# Nanobody mutations against a YdeI/OmpD-associated family protein

The target, a bacterial YdeI/OmpD-associated family protein: MGKTGSKLKRERQPMPAFVEKALRKSDLFADYRSRPEYQQNDYLGWINQAKKQETKEKRLQQMLEELEKGGVYMKMSHPASAKQ

The starting binder, a nanobody numbered sequentially along the chain shown: QVQLQESGGGLVQAGGSLRLSCAVSGIFDDSVNMYWYRQAPGKQRELVAIIMFYGHTPYADSAKGRFTISRDNTKNTVYLQMDNLKPEDTAVYYCNAELDDDDYWGQGTQVTVSS

Here is the predicted structure of the unmutated complex.
């Protein structure tokens, strides 16, 4: 019984194509990848959990805004992720 | 239809503790995030703690180390354990549920911390 290679305590969430497209179009993919792994997975799980596409896009928009601003995670201050 | 009701507020001396409860009635979906906010007189409402649907619990800097959010799905209740309370924690505390189609809010519970 070995747990192989994961830094996360939870199952990794897939990134939907519309999320990847939005990150690249907004030039925020590097900002996303610079977040701690738990935040990356949390954002994806949160977006994927929504049942309505409208809600998925609302959550994606919040993620993009937080990545754009830096230093914010789930509406709370996160100074370690502040932009330079 | 979802309804949220906070309880557990009151007057407490600085250094004391309170445990707030947020009872959820109606359709309970344990795949939603639940939030605690607070609003002091004359200030904007601020987010204090989140319990994510998979259990991760981010906290505001003002709450870290003193407040603990938790969830009991068998009772459809979310808790905020507040320890080492300070006068600046005085506020109305609100719980909030973010559902697919709407945000739901409780009516709030007053917490007053006397020095």
């Amino acid at each position: 019984m070995g747990k192989t290679g994961s830094k996360l305590k939870r199952e990794r969430q897939p990134m939907p194509a519309f999320v990847e497209k939005a990150l690249r179009k907004s030039d925020l993919f590097a900002d996303y990848r610079s977040r701690p792994e738990y935040q990356q997975n949390d954002y994806l799980g949160w977006i994927n959990q929504a049942k309505k596409q409208e809600t998925k896009e609302k959550r994606l928009q919040q993620m993009l805004e937080e990545l754009e601003k830096g230093g914010v995670y789930m509406k709370m201050s996160h100074p370690a992720s502040a932009k330079q | 239809q979802v309804q949220l009701q906070e309880s557990g507020g009151g007057l407490v001396q600085a250094g004391g503790s309170l445990r707030l409860s947020c009872a959820v009635s109606g359709i309970f979906d344990d795949s939603v995030n639940m939030y605690w906010y607070r609003q002091a007189p004359g200030k904007q409402r601020e987010l204090v703690a989140i319990i994510m649907f998979y259990g991760h619990t981010p906290y505001a800097d003002s709450a870290k180390g003193r407040f603990t959010i938790s969830r009991d799905n068998t009772k459809n209740t979310v808790y905020l354990q507040m320890d080492n309370l300070k006068p600046e924690d005085t506020a109305v505390y609100y719980c909030n549920a973010e559902l697919d189609d709407d945000d739901y809010w409780g009516q709030g519970t007053q917490v007053t911390v006397s020095s």

Structures and binding changes alike are computed, not measured: each change reflects how a structure prediction model scores that variant's interface.

## S31K

Could S31K cost the binder some of its grip on the target? No, the predicted grip stays about as before. The template, meaning the best design so far, is still the starting binder.

Binder residue 31 sits in CDR1, facing the target's Q49. S31 forms a hydrogen bond to Q49. In the mutant, K31 also bonds to Q49, but through its backbone. One hydrogen bond stands in for another, which probably explains why so little changes.

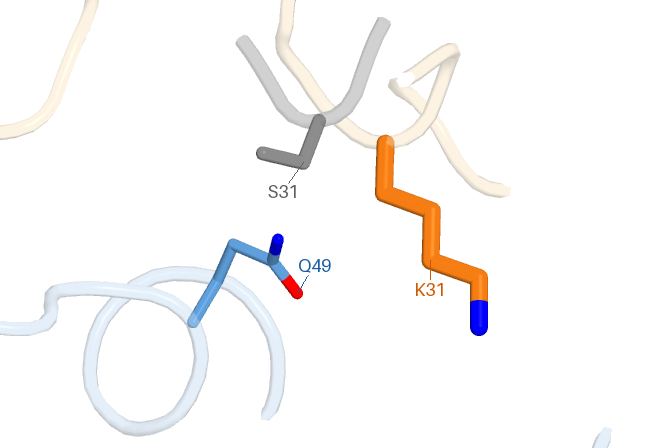
Close-up of S31K beside the target's Q49, with the old side chain in gray, the new one in orange and the target's residues in blue. Dashes in these pictures mark polar contacts in a single prediction; a bond that most other predictions lack is treated as absent in the text.

## E98F

Does E98F improve complementarity at the interface with the target? No, binding is predicted to worsen, and the template stays as it was.

E98 lies in CDR3, where it hydrogen-bonds to the target's W46. The model cannot place F98 with confidence, so no new contacts can be read for it. A likely reason for the loss is that phenylalanine's side chain has neither a charge nor any group that can form an ordinary hydrogen bond, so it cannot replace what the glutamate does.

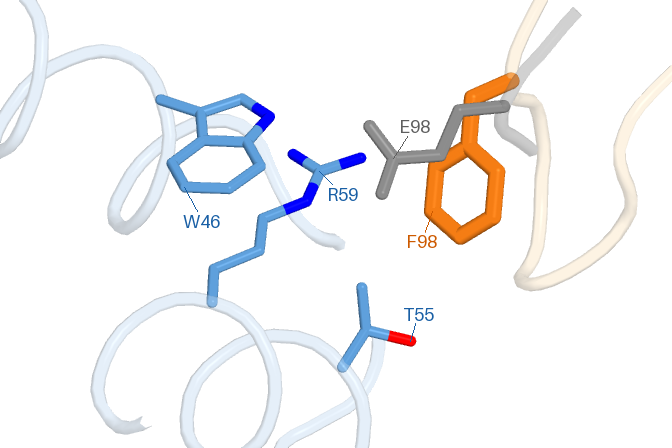
Close-up of E98F with the target's W46, T55 and R59.

## F53I, Y54D, H56S and P58N

Would one anticipate the F53I, Y54D, H56S, P58N variant to bind the target less well than the template? Yes, the predicted binding is far weaker, and the starting binder is kept.

All four positions are in CDR2. In the template, F53 lies against the target's G45, W46 and Q49, while Y54 touches R10 and D42. H56 rests on Y38 and hydrogen-bonds to D42, and P58 makes only light contact with Y73 and M76. None of the replacements is placed reliably by the model.

Y54D may contribute to the loss, since it brings a negative charge close to the target's acidic D42. With four mutations made together, though, the damage cannot be assigned to any one of them.

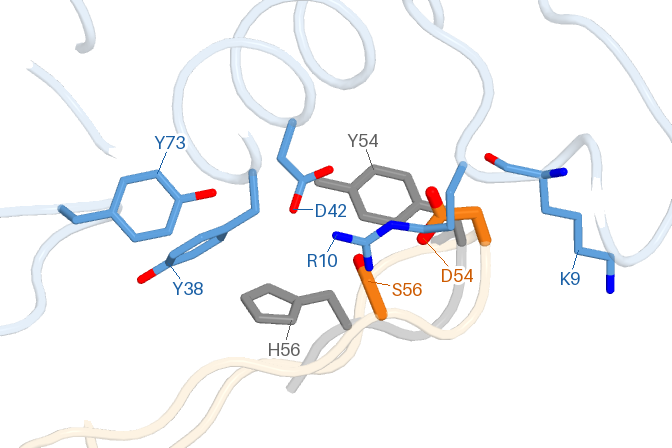
Close-up of Y54D and H56S with the target's K9, R10, Y38, D42 and Y73.

## F53L and Y54S

Could F53L and Y54S together cost the binder some of its grip on the target? No, the grip is predicted to tighten, and this double mutant becomes the new template.

Both residues are in CDR2. L53 keeps a greasy side chain but now rests only against the target's Q49, giving up G45 and W46. S54 loses tyrosine's contact with R10 and hydrogen-bonds to D42 instead of lying against it. Nearby, the binder's P58 settles against M76.

Serine is small and polar, which may suit the space beside an acidic residue. The contacts explain the gain only in part, since several are lost, and the two mutations are not separated.

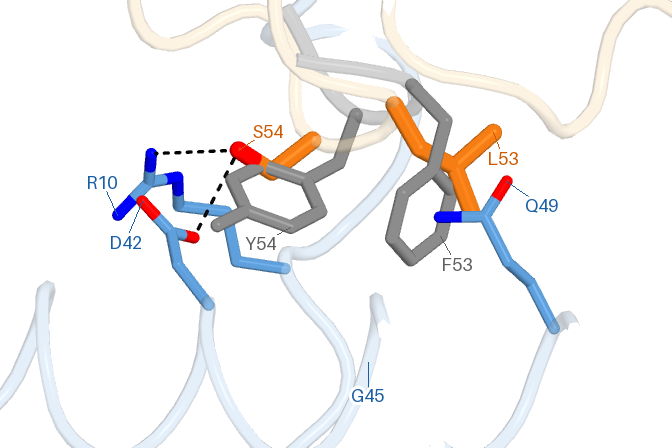
Close-up of Y54S and F53L with the target's R10, D42, G45 and Q49, the old binder laid onto the new pose.

## M52R, L53I, S54N and D100K

Does the set M52R, L53I, S54N, D100K improve complementarity at the interface with the target? No, binding is predicted to become far worse, and the F53L, Y54S template stands.

Three of these mutations are in CDR2. There, M52 touches the target's D42 and M74, L53 rests on Q49, and S54 hydrogen-bonds to D42. The fourth is in CDR3, where D100 hydrogen-bonds to the backbone of K51 and K52 and also meets T55. The model finds no reliable placement for any of the four new residues.

D100K is a plausible contributor: it swaps a negative charge for a positive one beside two target lysines, so attraction turns into repulsion. The other three mutations may matter just as much.

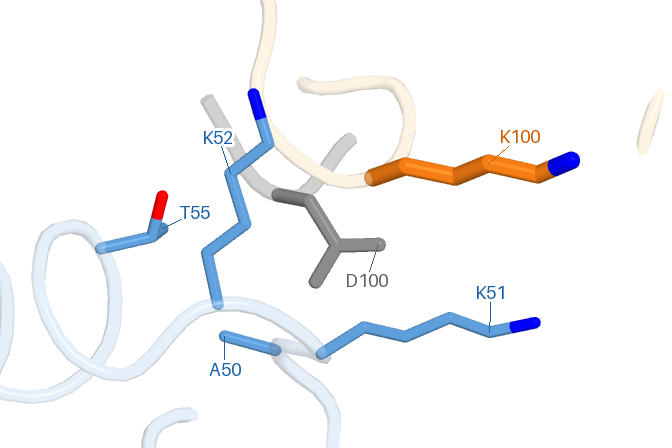
Close-up of D100K with the target's A50, K51, K52 and T55.

## D101N

Would one anticipate the D101N variant to bind the target less well than the template? No, comparable binding is predicted, and the template does not change.

D101, in CDR3, forms a salt bridge with the target's K52 and a hydrogen bond to T55, but it also sits near E54, another negative charge. N101 gives up the salt bridge, keeps the bond to T55 and adds one to K58. Elsewhere, the binder's E98 pairs with R59.

One inference is that the effects balance: neutral asparagine loses the attraction to K52 but also escapes the repulsion from E54.

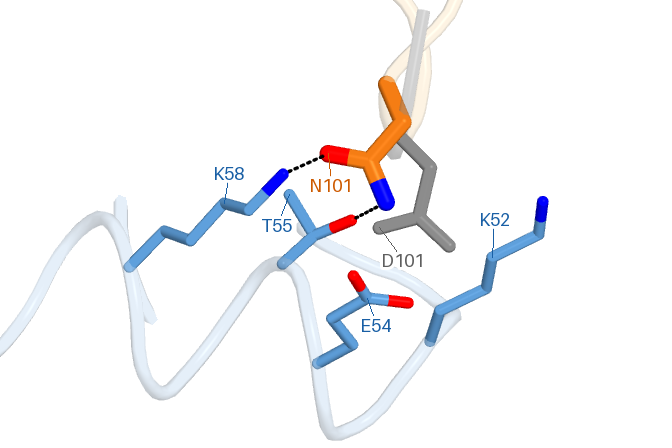
Close-up of D101N with the target's K52, E54, T55 and K58.

## E98L

Could E98L cost the binder some of its grip on the target? Yes, the grip is predicted to loosen greatly, so the template is retained.

In the current template E98 makes only light contact with the target's W46 and R59, and L98 is not placed with any confidence. Like phenylalanine at this position, leucine is uncharged and cannot hydrogen-bond through its side chain, so it probably has little to offer the positive R59. That fits the direction of the change, but such light contacts do not account for its size.

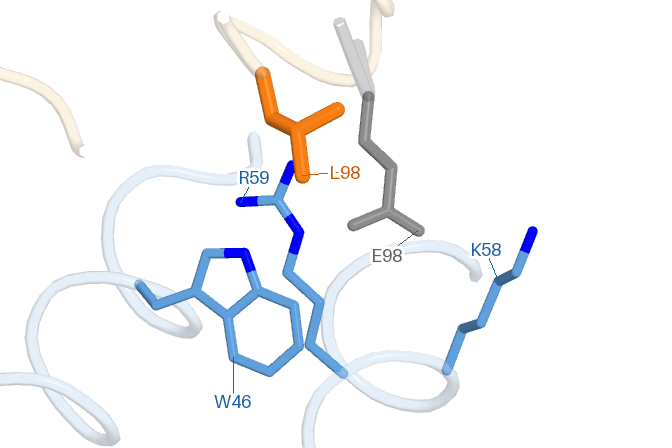
Close-up of E98L with the target's W46, K58 and R59.

## S54I and H56F

Does the pair S54I and H56F improve complementarity at the interface with the target? No, binding is predicted to be far worse, and the template carries on.

Both residues belong to CDR2. S54 hydrogen-bonds to the target's D42, and H56 rests against Y38. The model is unsure where either new side chain goes. Isoleucine cannot hydrogen-bond to D42 through its side chain, which is one likely source of the loss. Whether H56F also does harm cannot be told from this pair.

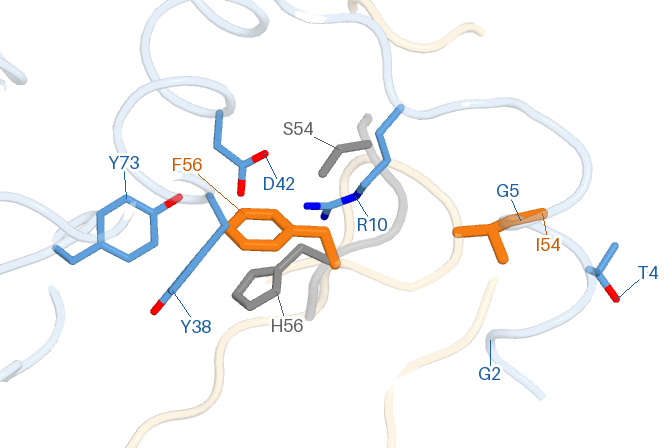
Close-up of H56F and S54I with target residues including R10, Y38, D42 and Y73, the variant laid onto the earlier design's pose.

## D101K

Would one anticipate the D101K variant to bind the target less well than the template? Yes, the predicted binding is weaker, and the template is unchanged.

This is the same CDR3 position where asparagine was tried. D101 pairs with the target's K52 and hydrogen-bonds to T55, whereas K101 keeps no lasting contact with the target. The binder's P58 also loses its hold on M76. The likely reason is charge: lysine repels K52, where aspartate attracts it and asparagine is neutral.

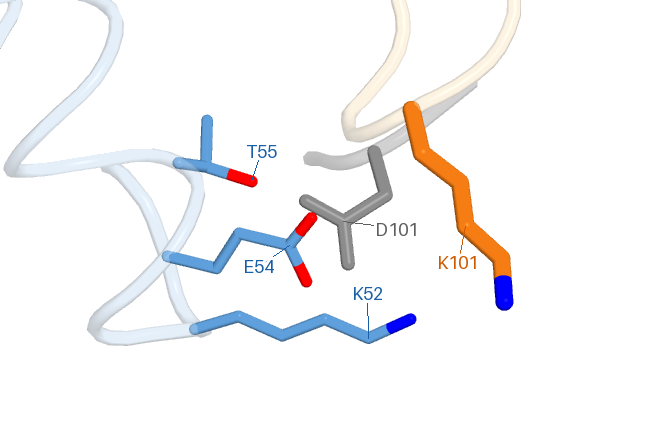
Close-up of D101K with the target's K52, E54 and T55.

## V32T

Could V32T cost the binder some of its grip on the target? No, the grip is predicted to tighten, and V32T joins F53L and Y54S in the new template.

V32, in CDR1, has no lasting contact with the target, and T32 only brushes Q49. The larger changes are in CDR3. E98 now forms a salt bridge with R59, and D101 hydrogen-bonds to the backbone of K51 and rests against that residue, while D100 moves off K52.

Since this is a single mutation, the predicted gain belongs to it. Threonine's polarity may suit Q49 better than valine does, but the contacts do not show how a change in CDR1 reaches CDR3.

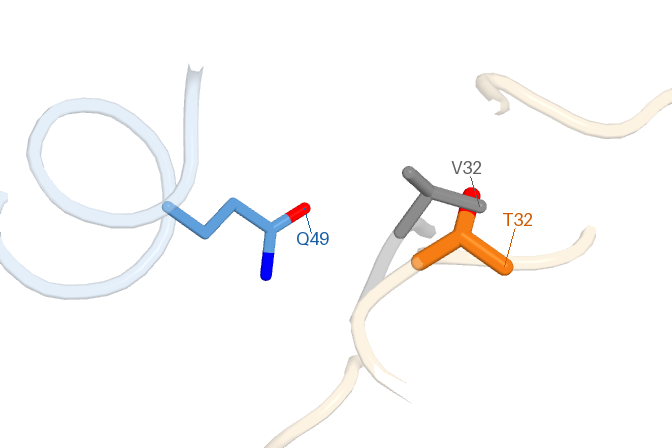
Close-up of V32T with the target's Q49.

## M52V

Does M52V improve complementarity at the interface with the target? No, binding is predicted to worsen, and the template keeps M52.

M52 is in CDR2, touching the target's D42 and M74. V52 still meets D42 but no longer M74, and the salt bridge between the binder's E98 and the target's R59 disappears. Valine is shorter than methionine, which probably explains the lost contact with M74.

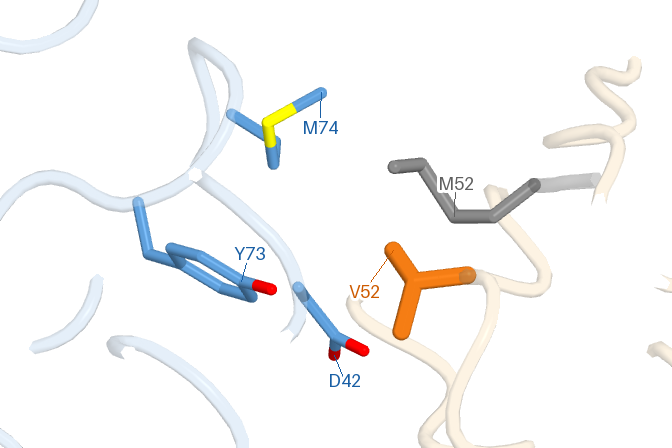
Close-up of M52V with the target's D42, Y73 and M74.

## D100E and D101N

Would one anticipate the D100E, D101N variant to bind the target less well than the template? Yes, the predicted binding is weaker, and the template stays.

These CDR3 neighbors trade roles. In the template D100 only grazes K51, while D101 does the work: it lies against A50, K51, K52 and T55, and hydrogen-bonds to T55 and to the backbone of K51 and K52. In the mutant, E100 bonds to the backbone of K51 and touches T55, but N101 is left with slight contact to K52. The salt bridge from E98 to R59 is lost too.

The longer glutamate apparently does not make up for the lost contacts, though the two mutations cannot be judged separately.

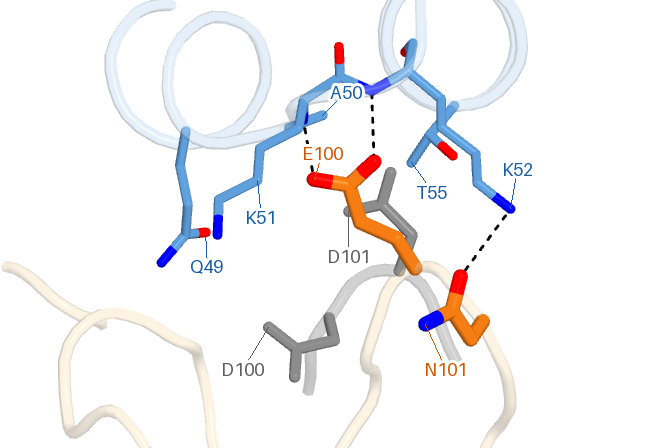
Close-up of D101N and D100E with the target's Q49, A50, K51, K52 and T55, the old binder laid onto the new pose.

## S31K, N33M, M52V and L99R

Could S31K, N33M, M52V and L99R together cost the binder some of its grip on the target? No, the grip is predicted to tighten, and all four enter the new template.

In CDR1, K31 makes a backbone hydrogen bond to Q49, and M33 lies against W46, which N33 only grazed. In CDR2, V52 keeps D42 but gives up M74. In CDR3, R99 lightly touches Q49. Around them, L53 reaches W46, and S54 rests on Y38 and adds a backbone hydrogen bond to D42.

Greasy methionine probably suits the aromatic W46 better than polar asparagine does. Still, the credit is shared: M52V alone was predicted to weaken this same template, S31K alone made little difference to the starting binder, and N33M and L99R are not tested singly.

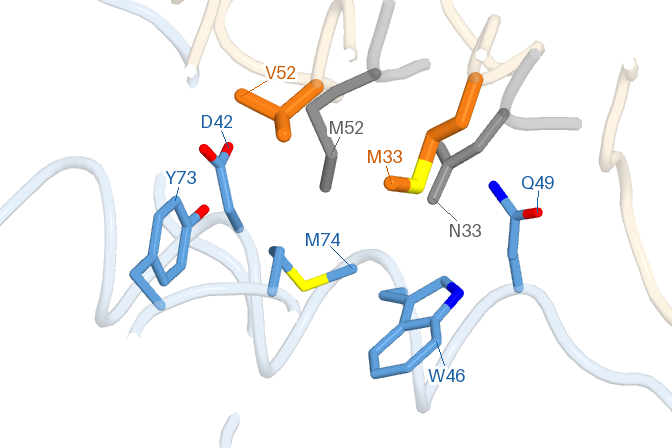
Close-up of M52V and N33M with the target's D42, W46, Q49, Y73 and M74.

## M33W, V52W, S54W and D100F

Does the set M33W, V52W, S54W, D100F improve complementarity at the interface with the target? No, binding is predicted to be far worse, and the template holds.

The three tryptophans do find contacts. W33 touches W46 and Q49, W52 reaches D42, W46, Y73 and M74, and W54 meets R10, D42 and G45. But L53 comes away from G45 and W46, and in CDR3 F100 loses D100's salt bridge with K51 and its backbone bond to Q49.

Losing that charge pair is one likely cost, as phenylalanine is neutral. The contacts do not show which mutation hurts most, only that more aromatic surface is no guarantee of better predicted binding.

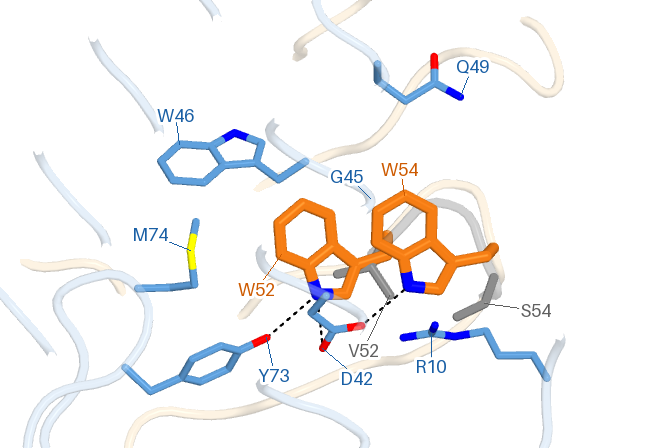
Close-up of S54W and V52W with target residues including R10, D42, W46, Y73 and M74, the old binder laid onto the new pose.

## S54Q

Would one anticipate the S54Q variant to bind the target less well than the template? Yes, the predicted binding is much weaker, and S54 is kept.

In CDR2, S54 rests on Y38 and bonds to D42 through both its side chain and its backbone. Q54 keeps Y38, D42 and the backbone bond, and adds contact with R10, but its side chain no longer hydrogen-bonds to D42. Glutamine is polar too, so its extra length may be what spoils the fit. The change in contacts looks small beside the size of the predicted loss.

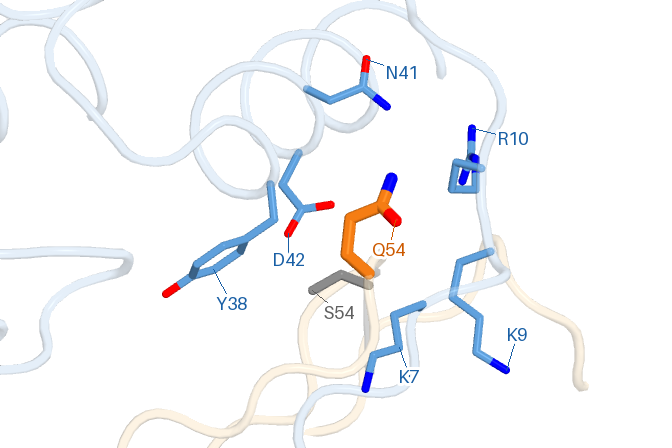
Close-up of S54Q with target residues including K7, R10, Y38, N41 and D42.

## L53E, S54N, P58A and Y59P

Could L53E, S54N, P58A and Y59P together cost the binder some of its grip on the target? Yes, the grip is predicted to loosen greatly, and the template is not replaced.

All four lie in CDR2. L53 rests on G45 and W46, S54 holds D42 and Y38, P58 covers Y73 and M76, and Y59 just reaches M76. None of the new residues is placed with confidence. L53E puts a charge where a greasy side chain met W46, a probable cost, but the four effects cannot be separated.

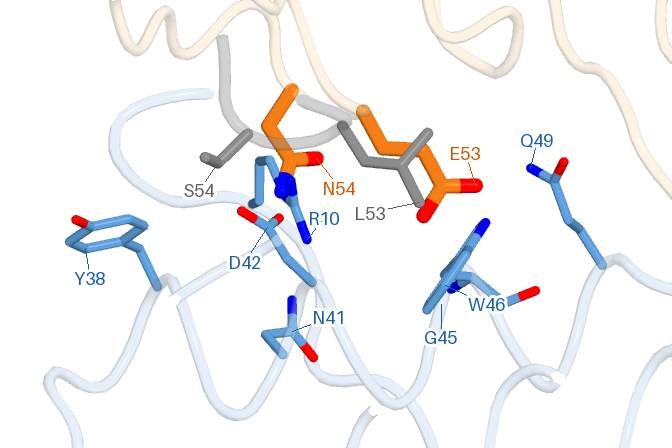
Close-up of L53E and S54N with target residues including Y38, D42, G45, W46 and Q49, the variant laid onto the earlier design's pose.

## The best design

The overall best is the template carrying S31K, V32T, N33M, M52V, F53L, Y54S and L99R. It is predicted to bind far better than the starting binder, with a confidently modelled interface.

The best binder: QVQLQESGGGLVQAGGSLRLSCAVSGIFDDKTMMYWYRQAPGKQRELVAIIVLSGHTPYADSAKGRFTISRDNTKNTVYLQMDNLKPEDTAVYYCNAERDDDDYWGQGTQVTVSS

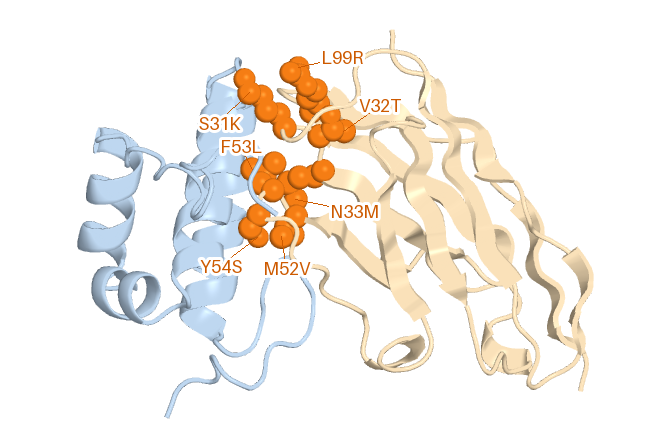
The whole final complex, with the target in pale blue, the binder in pale orange and the side chains that differ from the start as orange spheres.

## What this target wants from a binder

The predictions favor a greasy CDR2 patch with a small polar residue in it, flanked by acidic residues in CDR3.

Position 54 favors serine, which reaches the target's D42 and Y38. Glutamine alone is predicted to be much worse, and aspartate, asparagine, isoleucine and tryptophan all appear in failing groups. Position 53 favors leucine against G45 and W46; isoleucine and glutamate appear only in groups that lose. H56 on Y38 and P58 on Y73 and M76 are best left alone, though their replacements were only tried in company.

In CDR3, E98 serves W46 and R59, and neither phenylalanine nor leucine replaces it in the predictions. D100 and D101 face the lysines K51 and K52, so avoid positive charge there. D101N was tolerated alone in an earlier template, but the pair D100E and D101N was not in a later one.

In CDR1, threonine at 32 is predicted to help by itself. Methionine at 33 suits W46, though its benefit is seen only in a group. Position 52 depends on context: valine looks worse alone, yet belongs to the best combination.